Client: My target is methylated-DNA--protein-cysteine methyltransferase, a DNA repair protein from Bacteroidota.

Its sequence is: MEESQTMPTRKKTSQRKSKEHNFFEDVYEVVKLIPKGRVTSYGAIARYLGTKMSARMVGWAMNAAHTQKIAAHRVVNSQGLLTGKHHFKTPTAMQRALEKDGVKVIKDKVVDFQDRLWDPSQELI

My starting nanobody is: DVQLVESGGGLVQPGGSLRLSCVASGFTFSDYLMGWVRQAPGKGLEWVSDIFNPAFIKYADSVKGRFAISRDNAKNTLYLQMNRLKPEDTAVYYCARHSRDGDSPTGLDLDIAGQGTQVTVSS

Predicted starting complex, target first:
Amino acid sequence: MEESQTMPTRKKTSQRKSKEHNFFEDVYEVVKLIPKGRVTSYGAIARYLGTKMSARMVGWAMNAAHTQKIAAHRVVNSQGLLTGKHHFKTPTAMQRALEKDGVKVIKDKVVDFQDRLWDPSQELI
Amino acid sequence: DVQLVESGGGLVQPGGSLRLSCVASGFTFSDYLMGWVRQAPGKGLEWVSDIFNPAFIKYADSVKGRFAISRDNAKNTLYLQMNRLKPEDTAVYYCARHSRDGDSPTGLDLDIAGQGTQVTVSS
């Protein structure tokens, strides 16, 4: 009895993985919902998922996505810059994916970014 | 007034240990992702480690297994325990707060940083 209660290492490790896993999963579920032709920001995702969340934590989730069935190219910074492009297979892969969505990109910046912005806090009420 | 004040740097031989502290004031410390970044002489800024809580701790590959980040929210203090130090760890170490309203995913887009504390690893 006491040894099972004093052996919480598995519980602690499981809780740690589960907590981080749940946040990463939540990020991926939001990214899947970004419509074609729209973009969102790391900070917008973070604010939607919690008032204490940050763009850096969303960035870790995006970096940890392995074989992606998510539209990671639709996540840009708050100025519409393709700051995540270096995580794609080639230097232009992120821009090309956005252009296939119908989103124009010039000098690593989404053209008409404010018109393209999809804010999950407003869109997923 | 938001402040971050680092301490605990110094001169140490290779293989030695140091513990850095960073005392925070002017904000609700427990609400923020906190981290360490460093700048070696003549080099750019390098991300070292982030902590939000015990379930969210991240390290750069160059320090994994040697450095341990921690925080004491009751004391508004961030720590970096540095073990098995190498000459390559020589740098100014900065305590940093990540913005919750910021929008960069990198460990180098920091809201506020301290003045830094010098760590020198030399024979």

Where is the site?

Consultant: It spans helices and loops, where the target presents basic Lys52 and Arg56 alongside Phe24, Tyr42, Met57 and Trp60. Numbering runs sequentially along each chain, without an antibody scheme. Every structure and binding effect here is computed, not measured.

Client: The first variant combines L33K, A55E and P105H. Binder Leu33 rests against target Arg56 and binder Ala55 against target Lys19, while binder Pro105 touches target Tyr42 and hydrogen-bonds through its backbone to Arg56. What happens?

Consultant: The modelled interaction gets much weaker, and the nanobody cannot be placed reliably. A lysine beside target Arg56 may be repelled, but the three mutations cannot be judged separately.

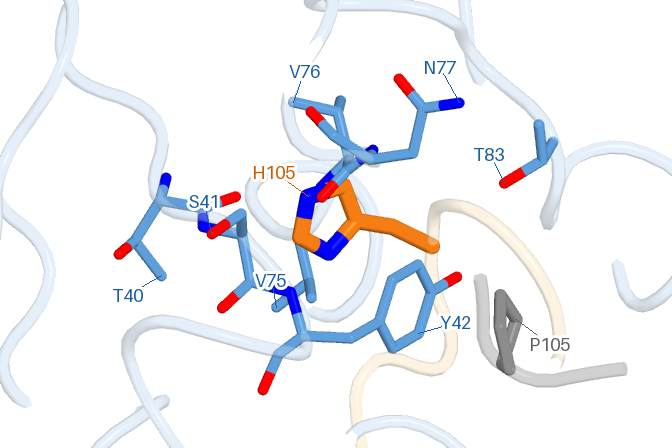
P105H overlaid on the earlier pose near target Tyr42, Asn77 and Thr83, with the old side chain gray, the new one orange and target residues blue. The close-ups each come from a single predicted structure, whose polar contacts are dashed; some don't hold up in repeat predictions, and the text doesn't count them.

Client: What about D50P, F52Y and S104N? Binder Asp50 forms a salt bridge with target Arg56, binder Phe52 contacts target Met57, and binder Ser104 grazes target Ala55 and Arg56.

Consultant: Predicted binding is weaker than at the start, with no dependable arrangement. Proline cannot keep the salt bridge and may distort its strand, which is one plausible cause.

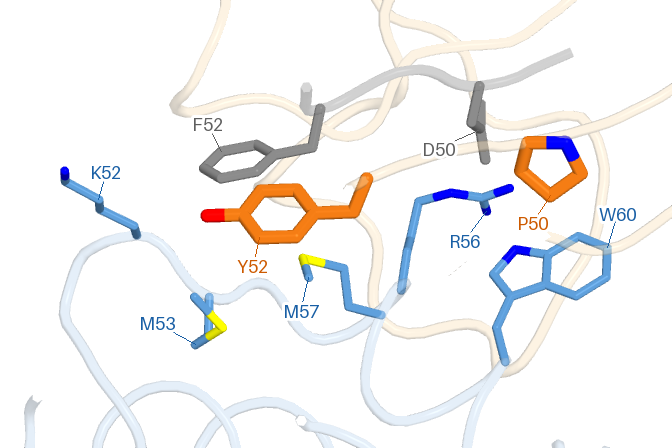
F52Y and D50P near target Arg56, Met57 and Trp60.

Client: And A55R alone, replacing the binder alanine that touches target Lys19?

Consultant: That weakens the modelled interaction and leaves the contacts uncertain. Arginine might be unwelcome beside a lysine, although that would depend on how the nanobody sits.

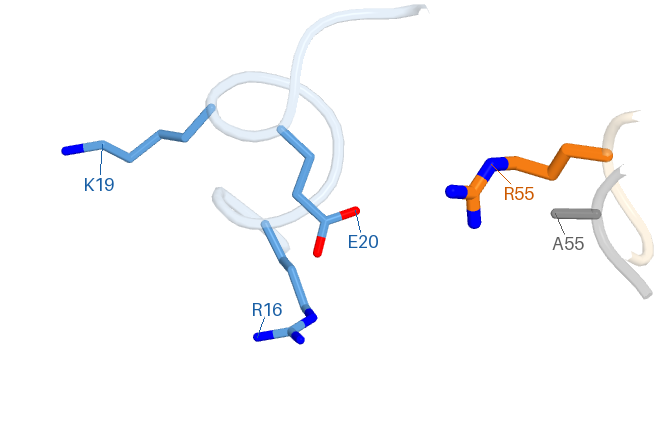
A55R near target Arg16, Lys19 and Glu20.

Client: How does F56R fare? Binder Phe56 lies against target Phe24, Met57 and Trp60.

Consultant: A far weaker modelled interaction results, without a trustworthy placement. This greasy patch probably suits an aromatic ring much better than a charged group, which is costly to take out of water.

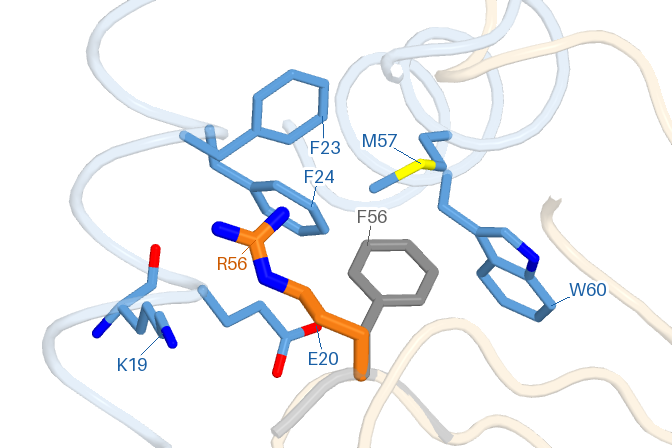
F56R superimposed on the earlier pose, with target Phe24, Met57 and Trp60.

Client: Consider D31S, D101E and D103E. Binder Asp31 makes a salt bridge with target Lys52, and binder Asp101 brushes target Arg47. Binder Asp103 hydrogen-bonds to target Ser41 and the Gly43 backbone, and touches Asn77 and Ser78.

Consultant: The interaction comes out weaker in the model, and its geometry is unclear. Serine gives up a charge pair, and the longer glutamates may fit poorly despite keeping their charge. Either could contribute.

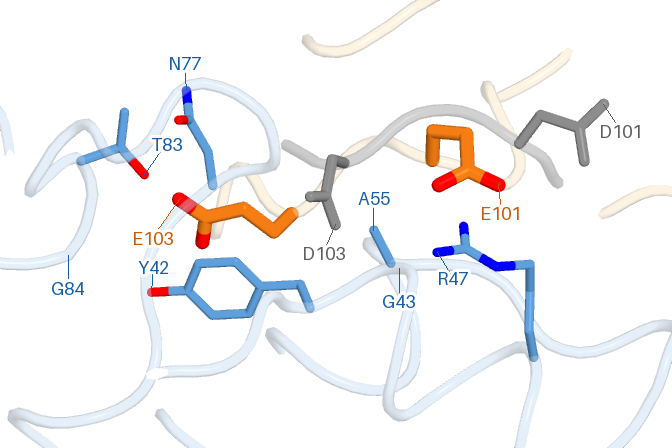
D103E and D101E laid over the earlier pose, near target Gly43, Arg47 and Asn77.

Client: What do R100H, S104W and P105L do? Binder Arg100 touches target Lys52 and hydrogen-bonds to the Thr51 backbone. Binder Ser104 skims target Ala55 and Arg56, and binder Pro105 meets target Tyr42 and Arg56.

Consultant: The modelled strength is essentially unchanged, so the start remains the best design so far. In a shifted pose, binder His100 keeps the arginine's contacts and adds a backbone hydrogen bond with target Ala55. Binder Trp104 lies against target Tyr42, Arg56, Gly59, Asn63 and His87, hydrogen-bonding to Tyr42 and, by its backbone, Arg56. Binder Asp101 gains a salt bridge with target Arg47, but binder Leu105 only grazes the target. Losing the proline's contacts may offset the gains.

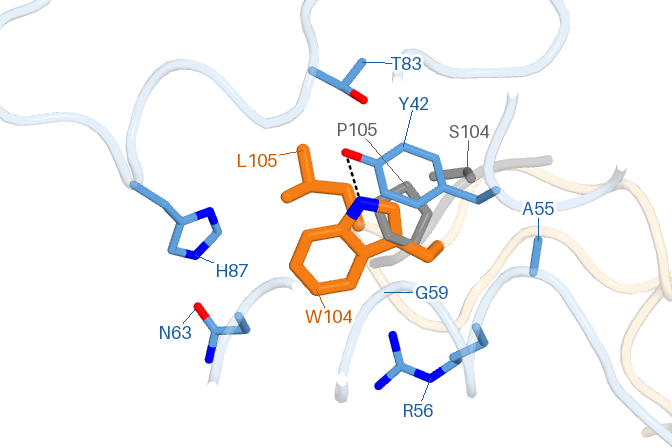
S104W and P105L among target Tyr42, Arg56, Asn63, Thr83 and His87.

Client: Take A55R, D103H and T106N together. Binder Ala55 touches target Lys19, binder Asp103 hydrogen-bonds to target Ser41 and Gly43, and binder Thr106 just reaches target Arg56.

Consultant: The modelled interaction gets stronger, and all three mutations carry forward into the best design so far. The nanobody repositions, with its His103 against target Tyr42, Ala55 and Thr83, hydrogen-bonding to the threonine. Target Trp60 now meets binder Leu33 and Asp50 instead of Trp47. Binder Arg100 gains a backbone hydrogen bond with target Ala55, while binder Pro105 leaves target Tyr42.

Binder Arg55 and Asn106 make no lasting contact, so the histidine is a plausible contributor, though it is not isolated. The shift may also explain why A55R is now tolerated.

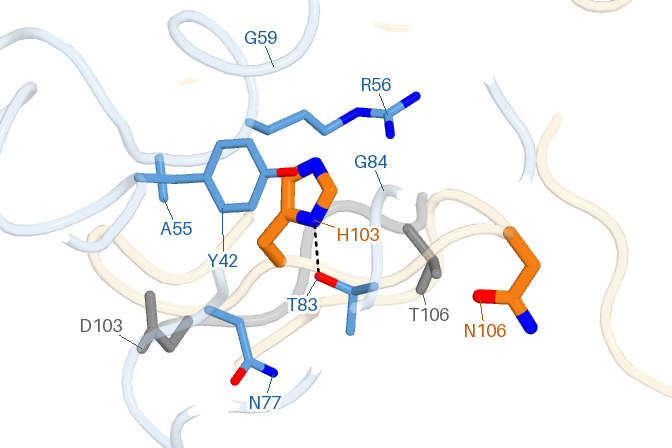
D103H and T106N near target Tyr42, Arg56 and Thr83, with the old binder overlaid on the new pose.

Client: From that design, what about K58L, D101T and G107W? Binder Lys58 leans on target Trp60, binder Asp101 now has a salt bridge with target Arg47, and binder Gly107 lightly touches target Arg56.

Consultant: Predicted binding becomes much weaker, and no convincing complex emerges. Losing the salt bridge could matter, as could putting a bulky ring where glycine sits.

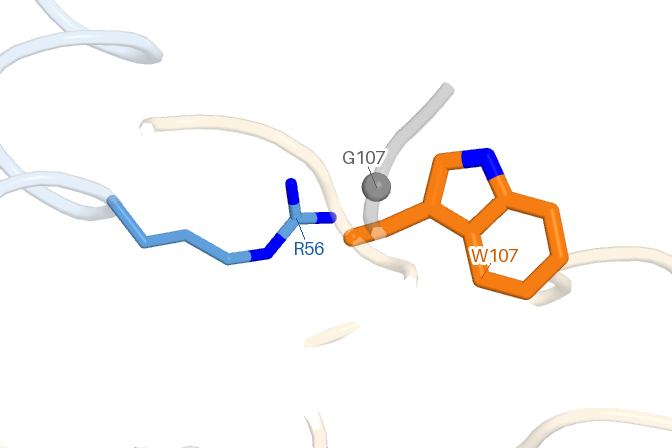
G107W beside target Arg56.

Client: And D101G by itself, at the binder aspartate paired with target Arg47?

Consultant: This single mutation makes the modelled interaction far weaker, with the placement in doubt. The charge pair is probably important in this pose, though glycine may also loosen the loop.

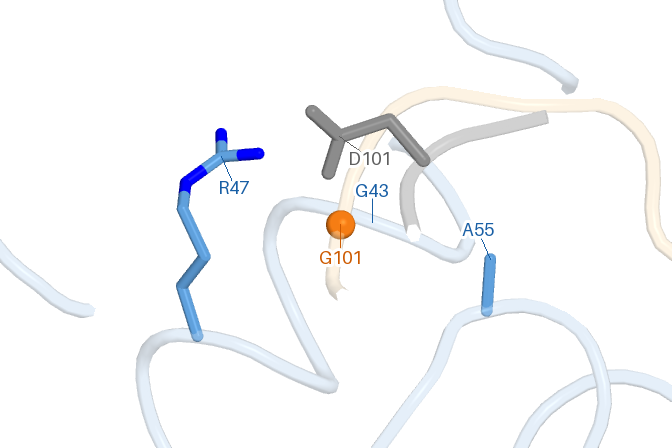
D101G with target Gly43, Arg47 and Ala55.

Client: What does S104D do? In the best design so far, binder Ser104 has no consistent contact with the target.

Consultant: It strengthens the modelled interaction and is kept. Binder Asp104 only brushes target Arg56, and binder His103 loses its contact with target Ala55, so the contacts do not explain the gain. Longer-range attraction to this basic surface is one possibility.

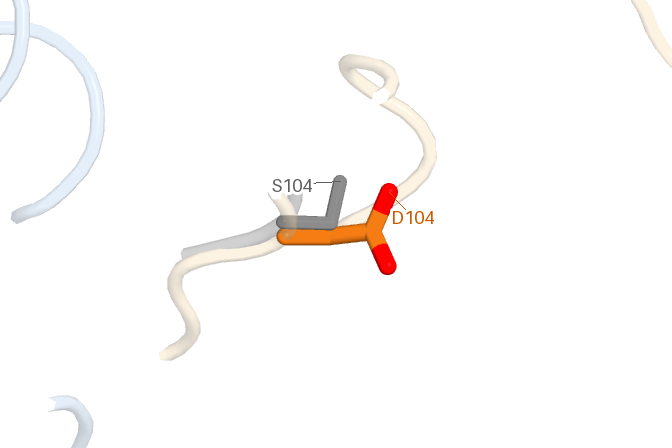
S104D, with no target residue near enough to be drawn.

Client: With that in place, how about R100W? Binder Arg100 hydrogen-bonds to the backbone of target Lys52 and pairs backbone to backbone with target Ala55.

Consultant: The predicted interaction is much weaker, and the new contacts cannot be assigned. Histidine is tolerated here in an earlier combination, so tryptophan's bulk may matter more than the missing charge.

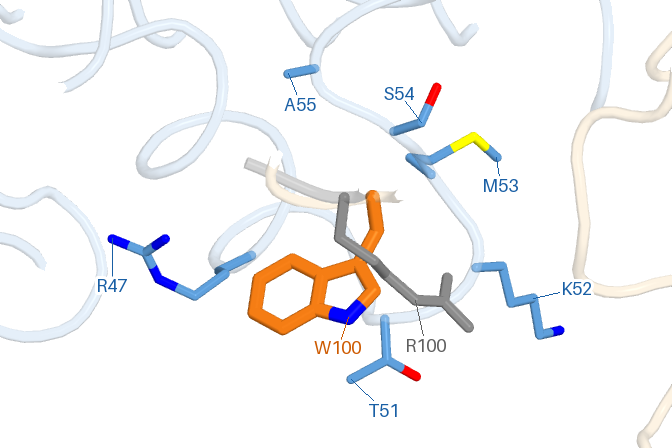
R100W near target Thr51, Lys52 and Ala55.

Client: Suppose the mutations are R55G, R100D and H103D. Binder Arg55 has no steady partner, binder Arg100 holds the target backbone, and binder His103 sits against target Tyr42 and Thr83.

Consultant: Modelled binding weakens sharply, leaving no reliable pose. Aspartate cannot donate side-chain hydrogen bonds as arginine does, or replace histidine's ring, so both changes may cost something.

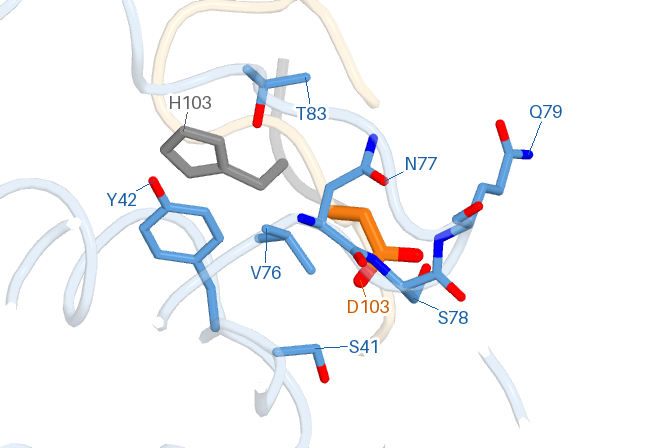
H103D placed on the earlier pose, near target Tyr42, Asn77 and Thr83.

Client: And R55D, D101W and H103V? These replace the binder's unpartnered Arg55, its Asp101 paired with target Arg47, and its His103 on target Tyr42 and Thr83.

Consultant: Against the best design so far, the modelled interaction is far weaker and its arrangement uncertain. Tryptophan cannot form the salt bridge, and valine's side chain cannot hydrogen-bond to target Thr83, which together may account for the loss.

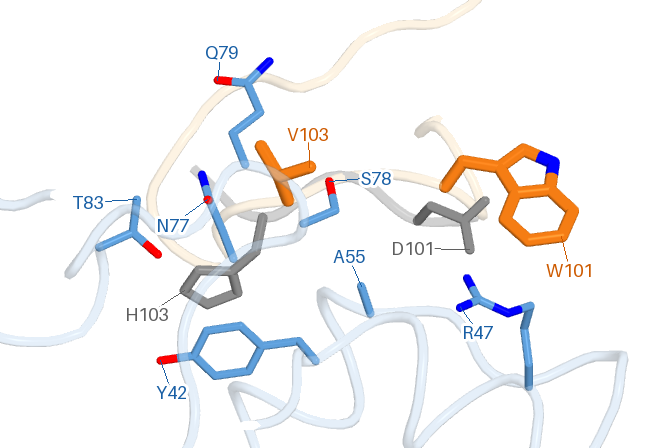
H103V and D101W overlaid on the earlier pose, with target Tyr42, Arg47 and Thr83.

Client: What happens with L33Y, R55K and K58D? Binder Leu33 contacts target Arg56, Met57 and Trp60, binder Arg55 remains unpartnered, and binder Lys58 lies along target Trp60.

Consultant: The computed interaction gets much weaker, with no clear fit. Tyrosine may crowd the leucine's space, and aspartate lacks lysine's long carbon chain to lay against a ring. Neither is tested alone.

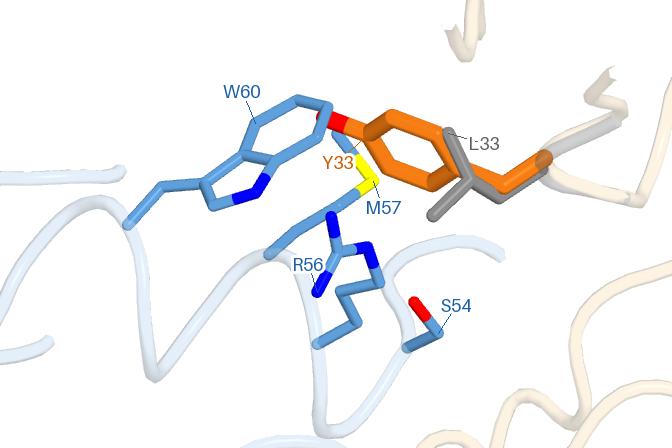
L33Y superimposed on the earlier pose, beside target Arg56, Met57 and Trp60.

Client: How about F56T, D101S and G107A? Binder Phe56 meets target Glu20, Phe24 and Met57, binder Asp101 pairs with target Arg47, and binder Gly107 grazes target Arg56.

Consultant: They leave the modelled interaction far weaker and the pose unresolved. Losing both the aromatic ring and the charge pair is the likely cause, consistent with the single mutations at those positions.

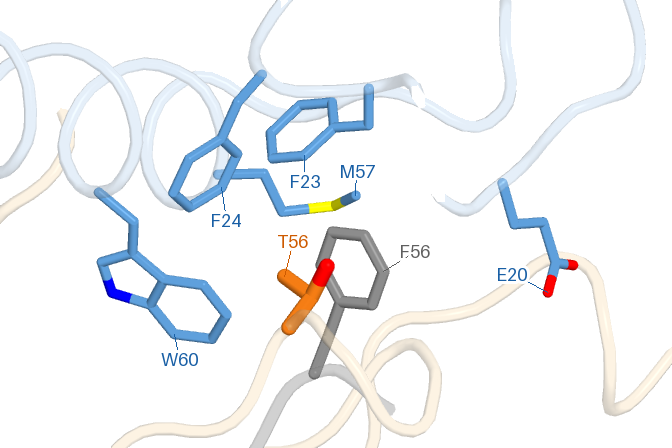
F56T near target Glu20, Phe24, Met57 and Trp60.

Client: Which design is best overall?

Consultant: The one carrying A55R, D103H, S104D and T106N. Its modelled interaction is much stronger than the start's, and its interface is predicted with confidence.

Its sequence is: DVQLVESGGGLVQPGGSLRLSCVASGFTFSDYLMGWVRQAPGKGLEWVSDIFNPRFIKYADSVKGRFAISRDNAKNTLYLQMNRLKPEDTAVYYCARHSRDGHDPNGLDLDIAGQGTQVTVSS

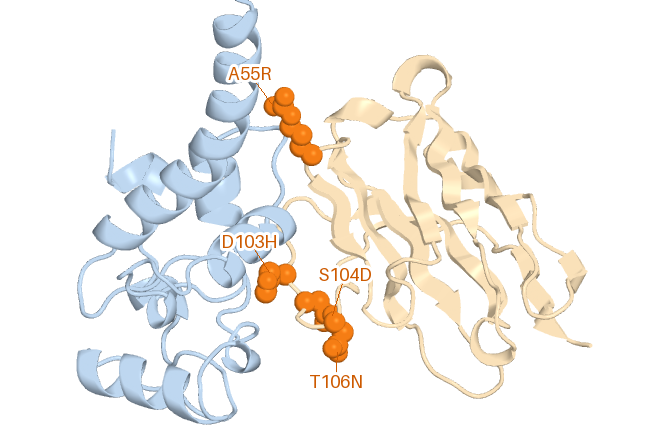
The whole final complex, with the target pale blue, the binder pale orange and side chains that differ from the start as orange spheres.

Client: So what does this target want from a binder?

Consultant: The predictions favor acidic residues facing its arginines: binder Asp101 with target Arg47, and binder Asp50 with target Arg56, with binder Asp104 nearby. They also favor nonpolar cover over target Phe24, Met57 and Trp60, supplied by binder Leu33, Phe52, Phe56 and the chain of Lys58. Binder Arg100 provides hydrogen bonds to the target backbone, and binder His103 offers a polar ring to target Tyr42 and Thr83.

Single mutations argue most directly against putting arginine at binder position 56, tryptophan at 100 or glycine at 101. Replacing binder Leu33, Asp50, Lys58 or His103 also looks unfavorable, though that evidence comes only from combinations. Extra contacts alone, like those of binder Trp104, do not ensure stronger predicted binding.